# Reading substitutions in an antibody against a Nocardioides immunity protein

The target is an immunity protein from a contact-dependent growth inhibition system of Nocardioides, or possibly one domain of it. The site spans helices and loops, mixing hydrophobic side chains with several acidic ones and an arginine.

Target sequence: MNKTPALWNLVGIYFNQDWPEDYGSEEASINAFLEDFARERVELQNELKWILDHFHDEDELAAYLDAQGSEYLPPKELGGYRGWLIRILEQVRSAPA

Starting antibody Fv: VH: EVQLVQSGAEVKKPGESLRISCKGSGYSFRFFTIEWVRQMPGKGLEWMGDILPENSDTNYSPSFQGHVTISADKSISTAYLQWSSLKASDTAMYYCARRLGSGYMTFKYWGQGTLVTVSS VL: DIVMTQTPLSLPVTPGEPASISCKSSQSLFYSDENDNALTWYLQKPGQSPQLLIYWASDRASGVPDRFSGSGSGTDFTLKISRVEAEDVGVYYCQNTYVYPLTFGQGTKLEIK

Modelled complex:
Amino acid sequence: MNKTPALWNLVGIYFNQDWPEDYGSEEASINAFLEDFARERVELQNELKWILDHFHDEDELAAYLDAQGSEYLPPKELGGYRGWLIRILEQVRSAPA
Amino acid sequence: EVQLVQSGAEVKKPGESLRISCKGSGYSFRFFTIEWVRQMPGKGLEWMGDILPENSDTNYSPSFQGHVTISADKSISTAYLQWSSLKASDTAMYYCARRLGSGYMTFKYWGQGTLVTVSS
Amino acid sequence: DIVMTQTPLSLPVTPGEPASISCKSSQSLFYSDENDNALTWYLQKPGQSPQLLIYWASDRASGVPDRFSGSGSGTDFTLKISRVEAEDVGVYYCQNTYVYPLTFGQGTKLEIK
């Protein structure tokens, strides 16, 4: 069973191989997801918390996100995959309902 | 930023063929179903059918099955609505629309419409 | 096919007054997997493309003012406008967004008296 179906929609659609041309930034991709998948907002938050609690190193996170269809390599200077997931969580929590 | 831009108005005669287009931009075109909707002059909205560009999965309203062809070319982010032989009763405004992600089958973004006039 | 029936078909209103539009479906629009009704409302202003107002019977789309609300379940649905404004004129459509074919209601034309 996919434990993170909302994350699967986010990364598979908004962080696929074409995402830089289609969206251009992390913020824009996440905002587009929130516009298209507003009902999955709470589910995504819970999934992100579950991932951050269950996976402890970058190789585990990279493997999990790759399996979800992500084509984005988050910059290590910004915290890598863990930093990226935290940024997503912050943006989703602060966005208008 | 999501935009659907349709091809321009058409004036045709009965029996002629026609293909009109709907080009999506500002999003990942191949992952969202494109809907086609007819509005005859002075009438309401009629769902015609749809297509998922990723795999060309296509559904038709029974009222339009066999009368139109829906297709897409995901490499240029474009969906098409096509007639092999137009009738005067095909005179209408035609809209394309894109689904919302979490609205199940709800249409969120709409093209500007293509007016098709078929007269002798 | 699910038949969508709107009443009234014409709705003259005075600005500032409430308006209410009924939409009835010939079959239930309740989707048990989502525990909700896949019923959508659109507004088509004069000379414009339709715009999304309400989805899942009661969820307002982004940018839709609070004066619009949707309610109902199963086969009976209502769109309400708490205080009609001049820019609300146009034709309102409900749509079955549950099962193919994705049929529309006939439309309700809202006019200022």

Numbering runs sequentially along each chain rather than following an antibody scheme. All structures and binding outcomes here are computed predictions, not measurements.

At the start, the first heavy-chain loop lies against target Ile13, Asn16, Asp22 and Tyr23. The third follows target Glu35 through Arg39, while the light chain meets both ends of that stretch.

## Heavy-chain glycine 101 to proline and methionine 105 to lysine

Q: Is the predicted effect of this pair on affinity positive, negative, or null?

A: Positive, so this mutant becomes the running best. Heavy-chain Gly101 makes a backbone hydrogen bond with target Asp36; proline instead rests against Asp36 and Phe37. Its ring may both supply nonpolar surface and stiffen the loop. Position 105 has no lasting contact either way, but neither substitution can take sole credit.

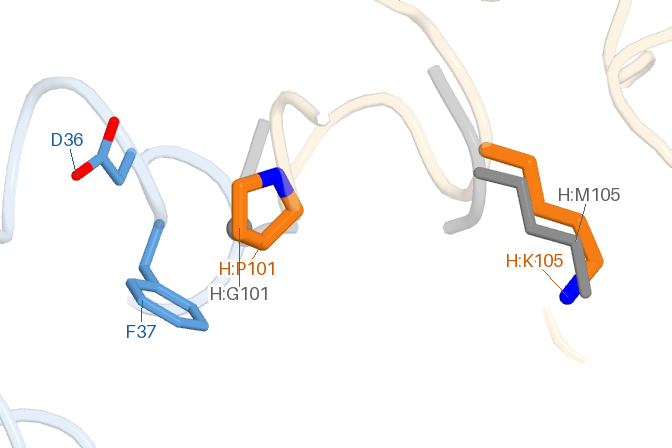
Heavy-chain glycine 101 to proline and methionine 105 to lysine, with old side chains gray, new ones orange, and target Asp36 and Phe37 blue. Only one of the repeated predictions is pictured each time, with dashes for its possible hydrogen bonds; the text counts only contacts that most of the models share.

## Heavy-chain proline 101 to alanine

Q: Would one expect the alanine mutant to bind less well than the running best?

A: Yes, far weaker binding is expected. Alanine still touches target Phe37 but loses Asp36. This suggests that proline's ring matters, through its bulk or its rigidity. Proline stays.

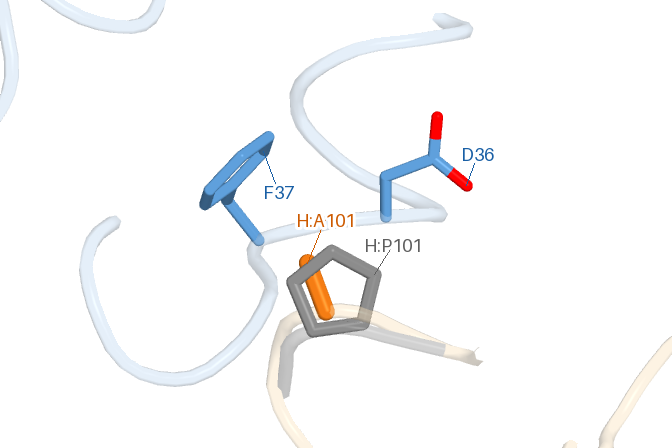
Heavy-chain proline 101 to alanine, with target Asp36 and Phe37.

## Heavy-chain serine 102 to arginine

Q: Is the arginine mutant predicted to be a poorer binder?

A: No, it is predicted to be a better one, and it becomes the running best. Serine hydrogen-bonds to the backbone of target Asp36 and touches Phe37 and Ala38. Arginine lies against target Trp8, Ile13 and Phe37, hydrogen-bonding to Asn9 and the Trp8 backbone. Its long stem and polar tip seem suited to this mixed surface. Elsewhere, heavy-chain Arg30 gains a salt bridge to target Asp18.

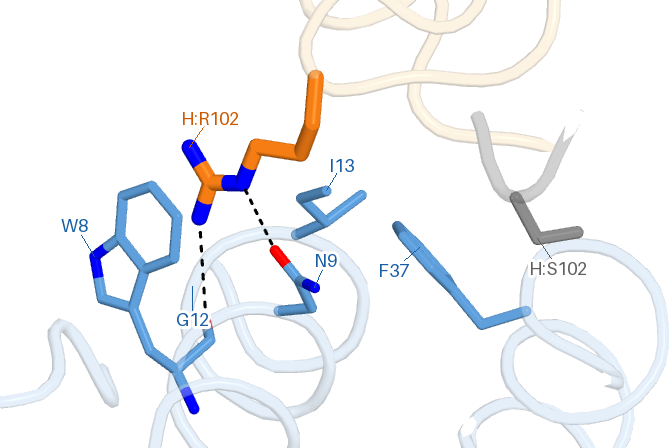
Heavy-chain serine 102 to arginine, with the old binder laid onto the new pose beside target Trp8, Asn9, Gly12, Ile13 and Phe37.

## Heavy-chain arginine 99 to aspartate

Q: After this charge reversal, does the modelled antibody bind more or less tightly?

A: Apparently neither; predicted binding looks about the same. Neither side chain steadily engages the target, which may explain the tolerance. Arginine stays.

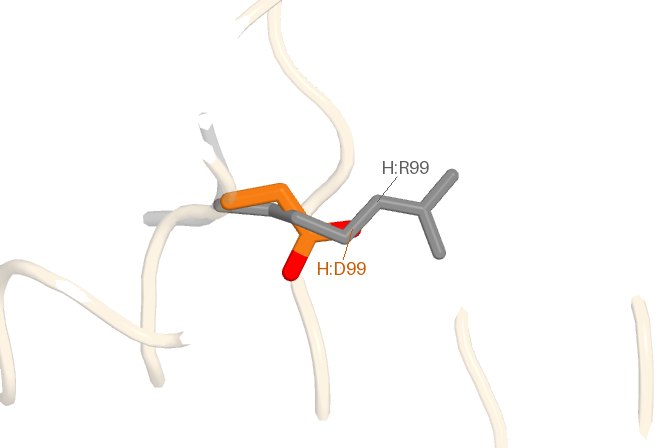
Heavy-chain arginine 99 to aspartate, with no target residue near enough to draw.

## Heavy-chain arginine 30 to threonine and proline 101 to isoleucine; light-chain tryptophan 56 to tyrosine

Q: Does this combination tend to improve or spoil predicted binding?

A: It spoils it badly and is dropped. Threonine loses the salt bridge to target Asp18, and isoleucine loses proline's contacts with target Ile13, Asp36 and Phe37. Tyrosine, like tryptophan, lies against target Arg39. The heavy-chain losses are the likelier causes, though their shares are unknown.

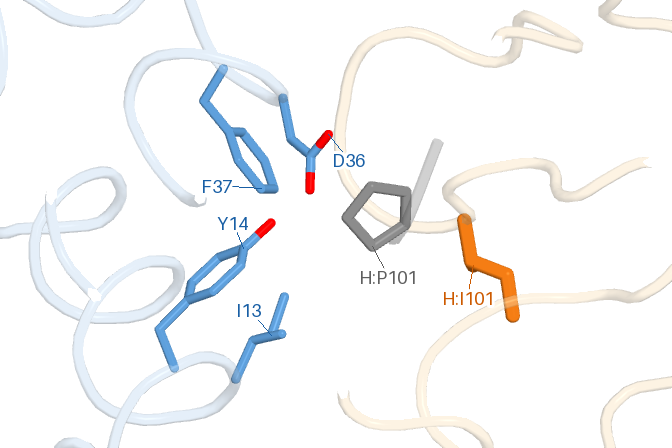
Heavy-chain proline 101 to isoleucine, with target Ile13, Tyr14, Asp36 and Phe37.

## Heavy-chain phenylalanine 32 to valine; light-chain aspartate 36 to tyrosine and serine 62 to arginine

Q: How would you rate these substitutions for predicted binding?

A: Very harmful, most likely, and none is kept. Valine loses phenylalanine's contacts with target Ile13 and Tyr14, while tyrosine forfeits aspartate's salt bridge to target Arg39. Arginine replaces serine's hydrogen bond to target Glu35 with a salt bridge, apparently too little compensation.

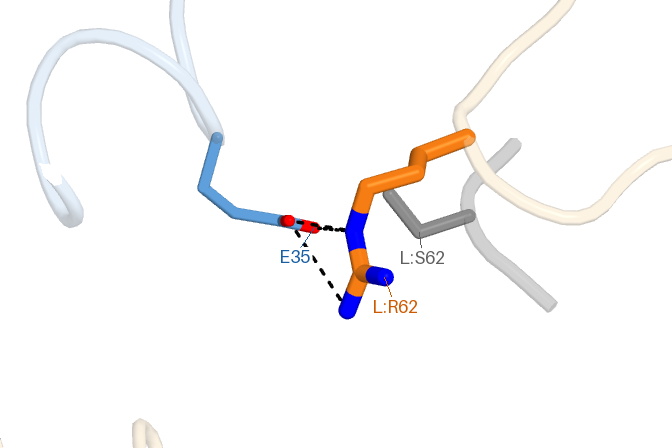
Light-chain serine 62 to arginine, with target Glu35.

## Light-chain tyrosine 55 to leucine

Q: Is leucine's computed effect on affinity positive, negative, or null?

A: Roughly null. This framework tyrosine only grazes target Ala38, and leucine makes no lasting contact, so little seems to be at stake. The running best is unchanged.

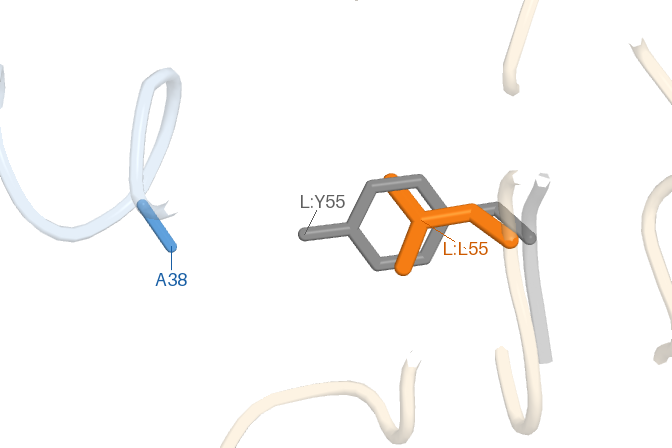
Light-chain tyrosine 55 to leucine, with target Ala38.

## Light-chain serine 62 to aspartate

Q: Is the aspartate mutant expected to bind less well than the running best?

A: Yes, weaker binding is predicted, so serine stays. Its hydrogen bond to target Glu35 disappears in the mutant, as does the salt bridge from heavy-chain Lys108 to that glutamate. Repulsion between the two acids plausibly outweighs new hydrogen bonds from heavy-chain Tyr104 and Tyr109.

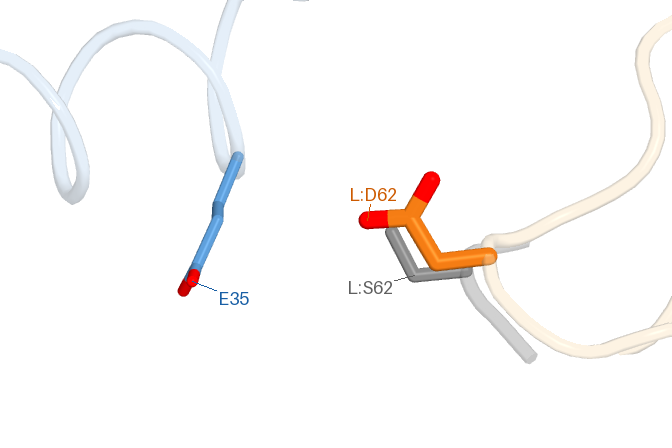
Light-chain serine 62 to aspartate, with target Glu35.

## Heavy-chain lysine 108 to arginine and tyrosine 109 to phenylalanine; light-chain serine 62 to aspartate

Q: Is this mutant modelled as a poorer binder than the running best?

A: Yes, it is modelled as poorer and is set aside. Aspartate again puts negative charge near target Glu35. Arginine keeps lysine's hydrogen bond to that residue's backbone but moves the salt bridge to target Asp36. Either ring at position 109 only brushes these acids. Since the aspartate is unfavorable alone, the other substitutions need not be to blame.

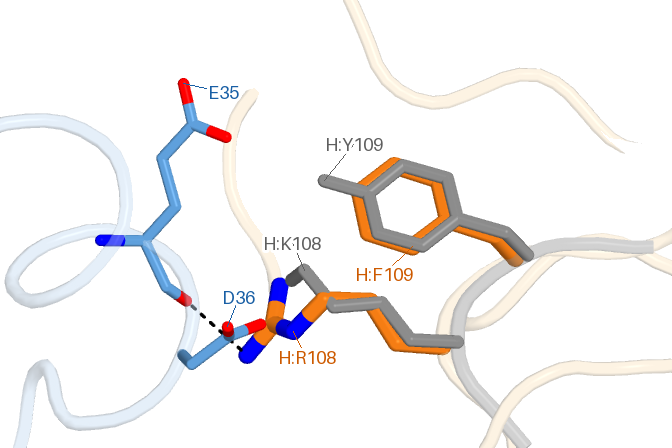
Heavy-chain lysine 108 to arginine and tyrosine 109 to phenylalanine, with target Glu35 and Asp36.

## Heavy-chain serine 28 to tyrosine, arginine 30 to phenylalanine and arginine 102 to tyrosine

Q: With these aromatic rings, is binding predicted to be tighter or looser?

A: Much looser, it seems, so the running best stands. Position 28 loses its hydrogen bonds to target Asn16 and Asp22, and position 30 its salt bridge to target Asp18. Tyrosine at 102 keeps target Asn9, Ile13 and Phe37 but loses Trp8. Together, the rings appear to be poor replacements for specific polar contacts.

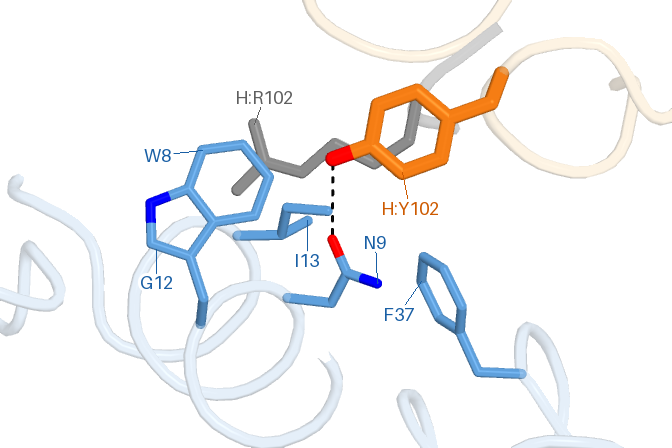
Heavy-chain arginine 102 to tyrosine, with target Trp8, Asn9, Gly12, Ile13 and Phe37.

## Heavy-chain phenylalanine 32 to aspartate, arginine 98 to leucine and leucine 100 to methionine

Q: Could you tell me whether these substitutions improve or spoil computed binding?

A: They spoil it severely and are discarded. In the running best, phenylalanine contacts target Ile13 and Tyr14, arginine forms a salt bridge with target Asp36, and leucine leans on that same acid. The mutant cannot be placed reliably, so its contacts are unknown. Putting charge beside a hydrophobic patch and removing a salt bridge are both plausible causes.

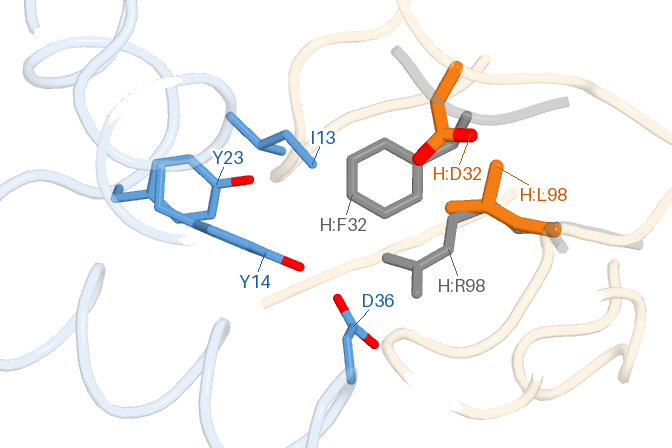
Heavy-chain phenylalanine 32 to aspartate and arginine 98 to leucine, laid onto the earlier pose beside target Ile13, Tyr14, Tyr23 and Asp36.

## Heavy-chain glutamate 54 to glycine and threonine 106 to isoleucine

Q: How does this pair rate for predicted binding?

A: Neutral, most likely. Neither position holds a stable target contact before or after, and the pair is not carried forward.

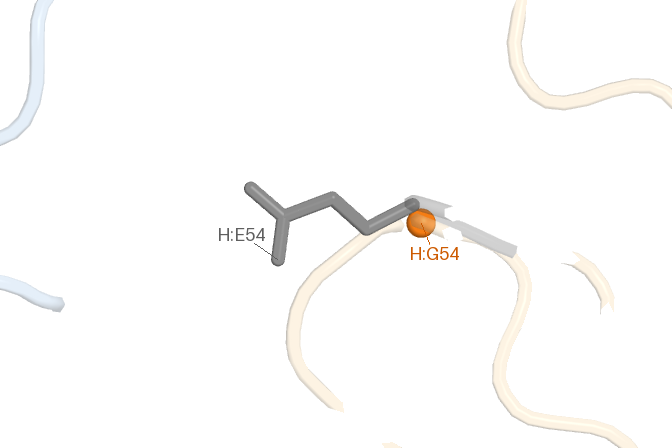
Heavy-chain glutamate 54 to glycine, with no target residue near enough to draw.

## Heavy-chain phenylalanine 32 to isoleucine

Q: Is isoleucine's expected effect on affinity positive, negative, or null?

A: Negative, so phenylalanine stays. Like valine, isoleucine fails to maintain contact with target Ile13 and Tyr14. Hydrophobicity alone seems insufficient without the ring's reach and flat shape.

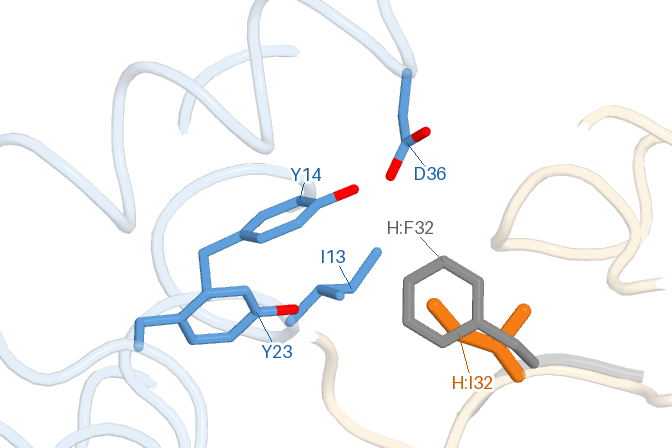
Heavy-chain phenylalanine 32 to isoleucine, with target Ile13, Tyr14, Tyr23 and Asp36.

## Heavy-chain tyrosine 27 to histidine

Q: Would one expect the histidine mutant to bind less well?

A: Yes, much weaker binding is expected, and it is rejected. Tyrosine rests against target Tyr23, whereas the mutant has no dependable modelled position. A smaller, more polar ring may fit poorly here, but one contact does not readily explain so large a drop.

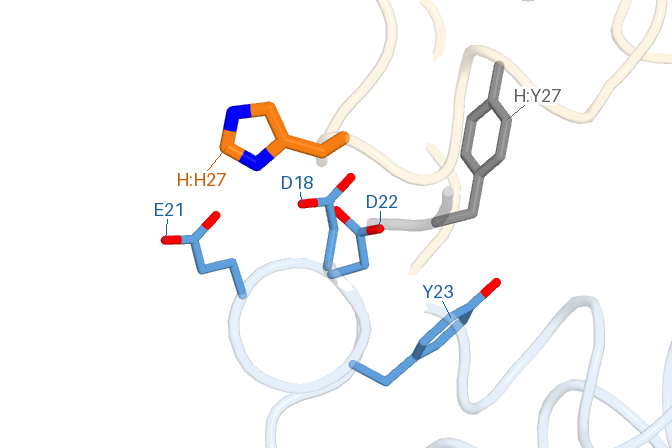
Heavy-chain tyrosine 27 to histidine, laid onto the earlier pose beside target Asp18, Glu21, Asp22 and Tyr23.

## Heavy-chain tyrosine 27 to phenylalanine and glutamate 54 to glycine; light-chain tyrosine 31 to aspartate

Q: Is this mutant predicted to be a poorer binder than the running best?

A: No, it is predicted to be better, and all three substitutions are kept. Where tyrosine rests against target Tyr23, phenylalanine only skims Asp22 and Tyr23. The other two positions make no lasting contact before or after. Heavy-chain Arg30 gains a hydrogen bond to target Asn16, but the contacts do not clearly explain the improvement or single out a substitution.

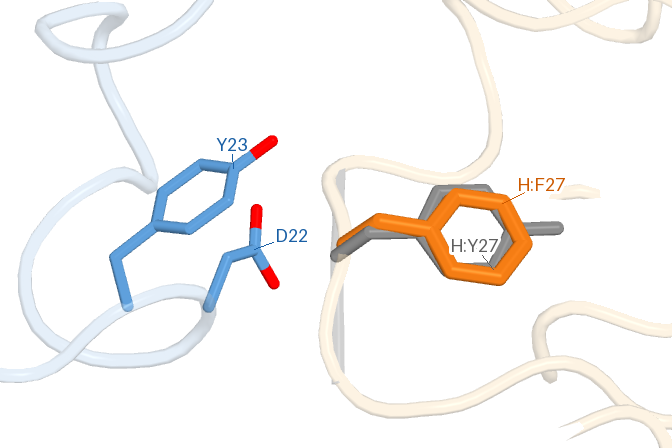
Heavy-chain tyrosine 27 to phenylalanine, with target Asp22 and Tyr23.

## The resulting design

This last mutant is the overall best, predicted to bind far better than the start. It carries heavy-chain Phe27, Gly54, Pro101, Arg102 and Lys105, plus light-chain Asp31.

Final sequence: VH: EVQLVQSGAEVKKPGESLRISCKGSGFSFRFFTIEWVRQMPGKGLEWMGDILPGNSDTNYSPSFQGHVTISADKSISTAYLQWSSLKASDTAMYYCARRLPRGYKTFKYWGQGTLVTVSS VL: DIVMTQTPLSLPVTPGEPASISCKSSQSLFDSDENDNALTWYLQKPGQSPQLLIYWASDRASGVPDRFSGSGSGTDFTLKISRVEAEDVGVYYCQNTYVYPLTFGQGTKLEIK

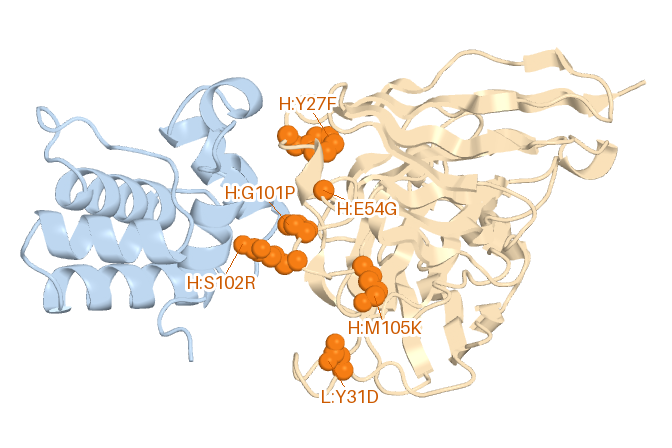
The whole final complex, with the target pale blue, the binder pale orange, and side chains that differ from the start as orange spheres.

## What this target wants

The predictions favor close packing around target Ile13, Tyr14 and Phe37. On the heavy chain, that means an aromatic ring at 32, proline at 101, and arginine at 102, which also reaches target Trp8 and Asn9.

Around this patch they favor complementary polar partners, although most are tested only in combination. Heavy-chain Arg30, Arg98 and Lys108 pair with target Asp18, Asp36 and Glu35, respectively, while light-chain Asp36 and Asp59 pair with target Arg39. Heavy-chain Ser28 and light-chain Ser62 supply small hydrogen-bonding groups.

The predictions argue against an acid beside target Glu35, smaller side chains at heavy-chain 32 or 101, histidine at heavy-chain 27, and trading several polar contacts for aromatic bulk.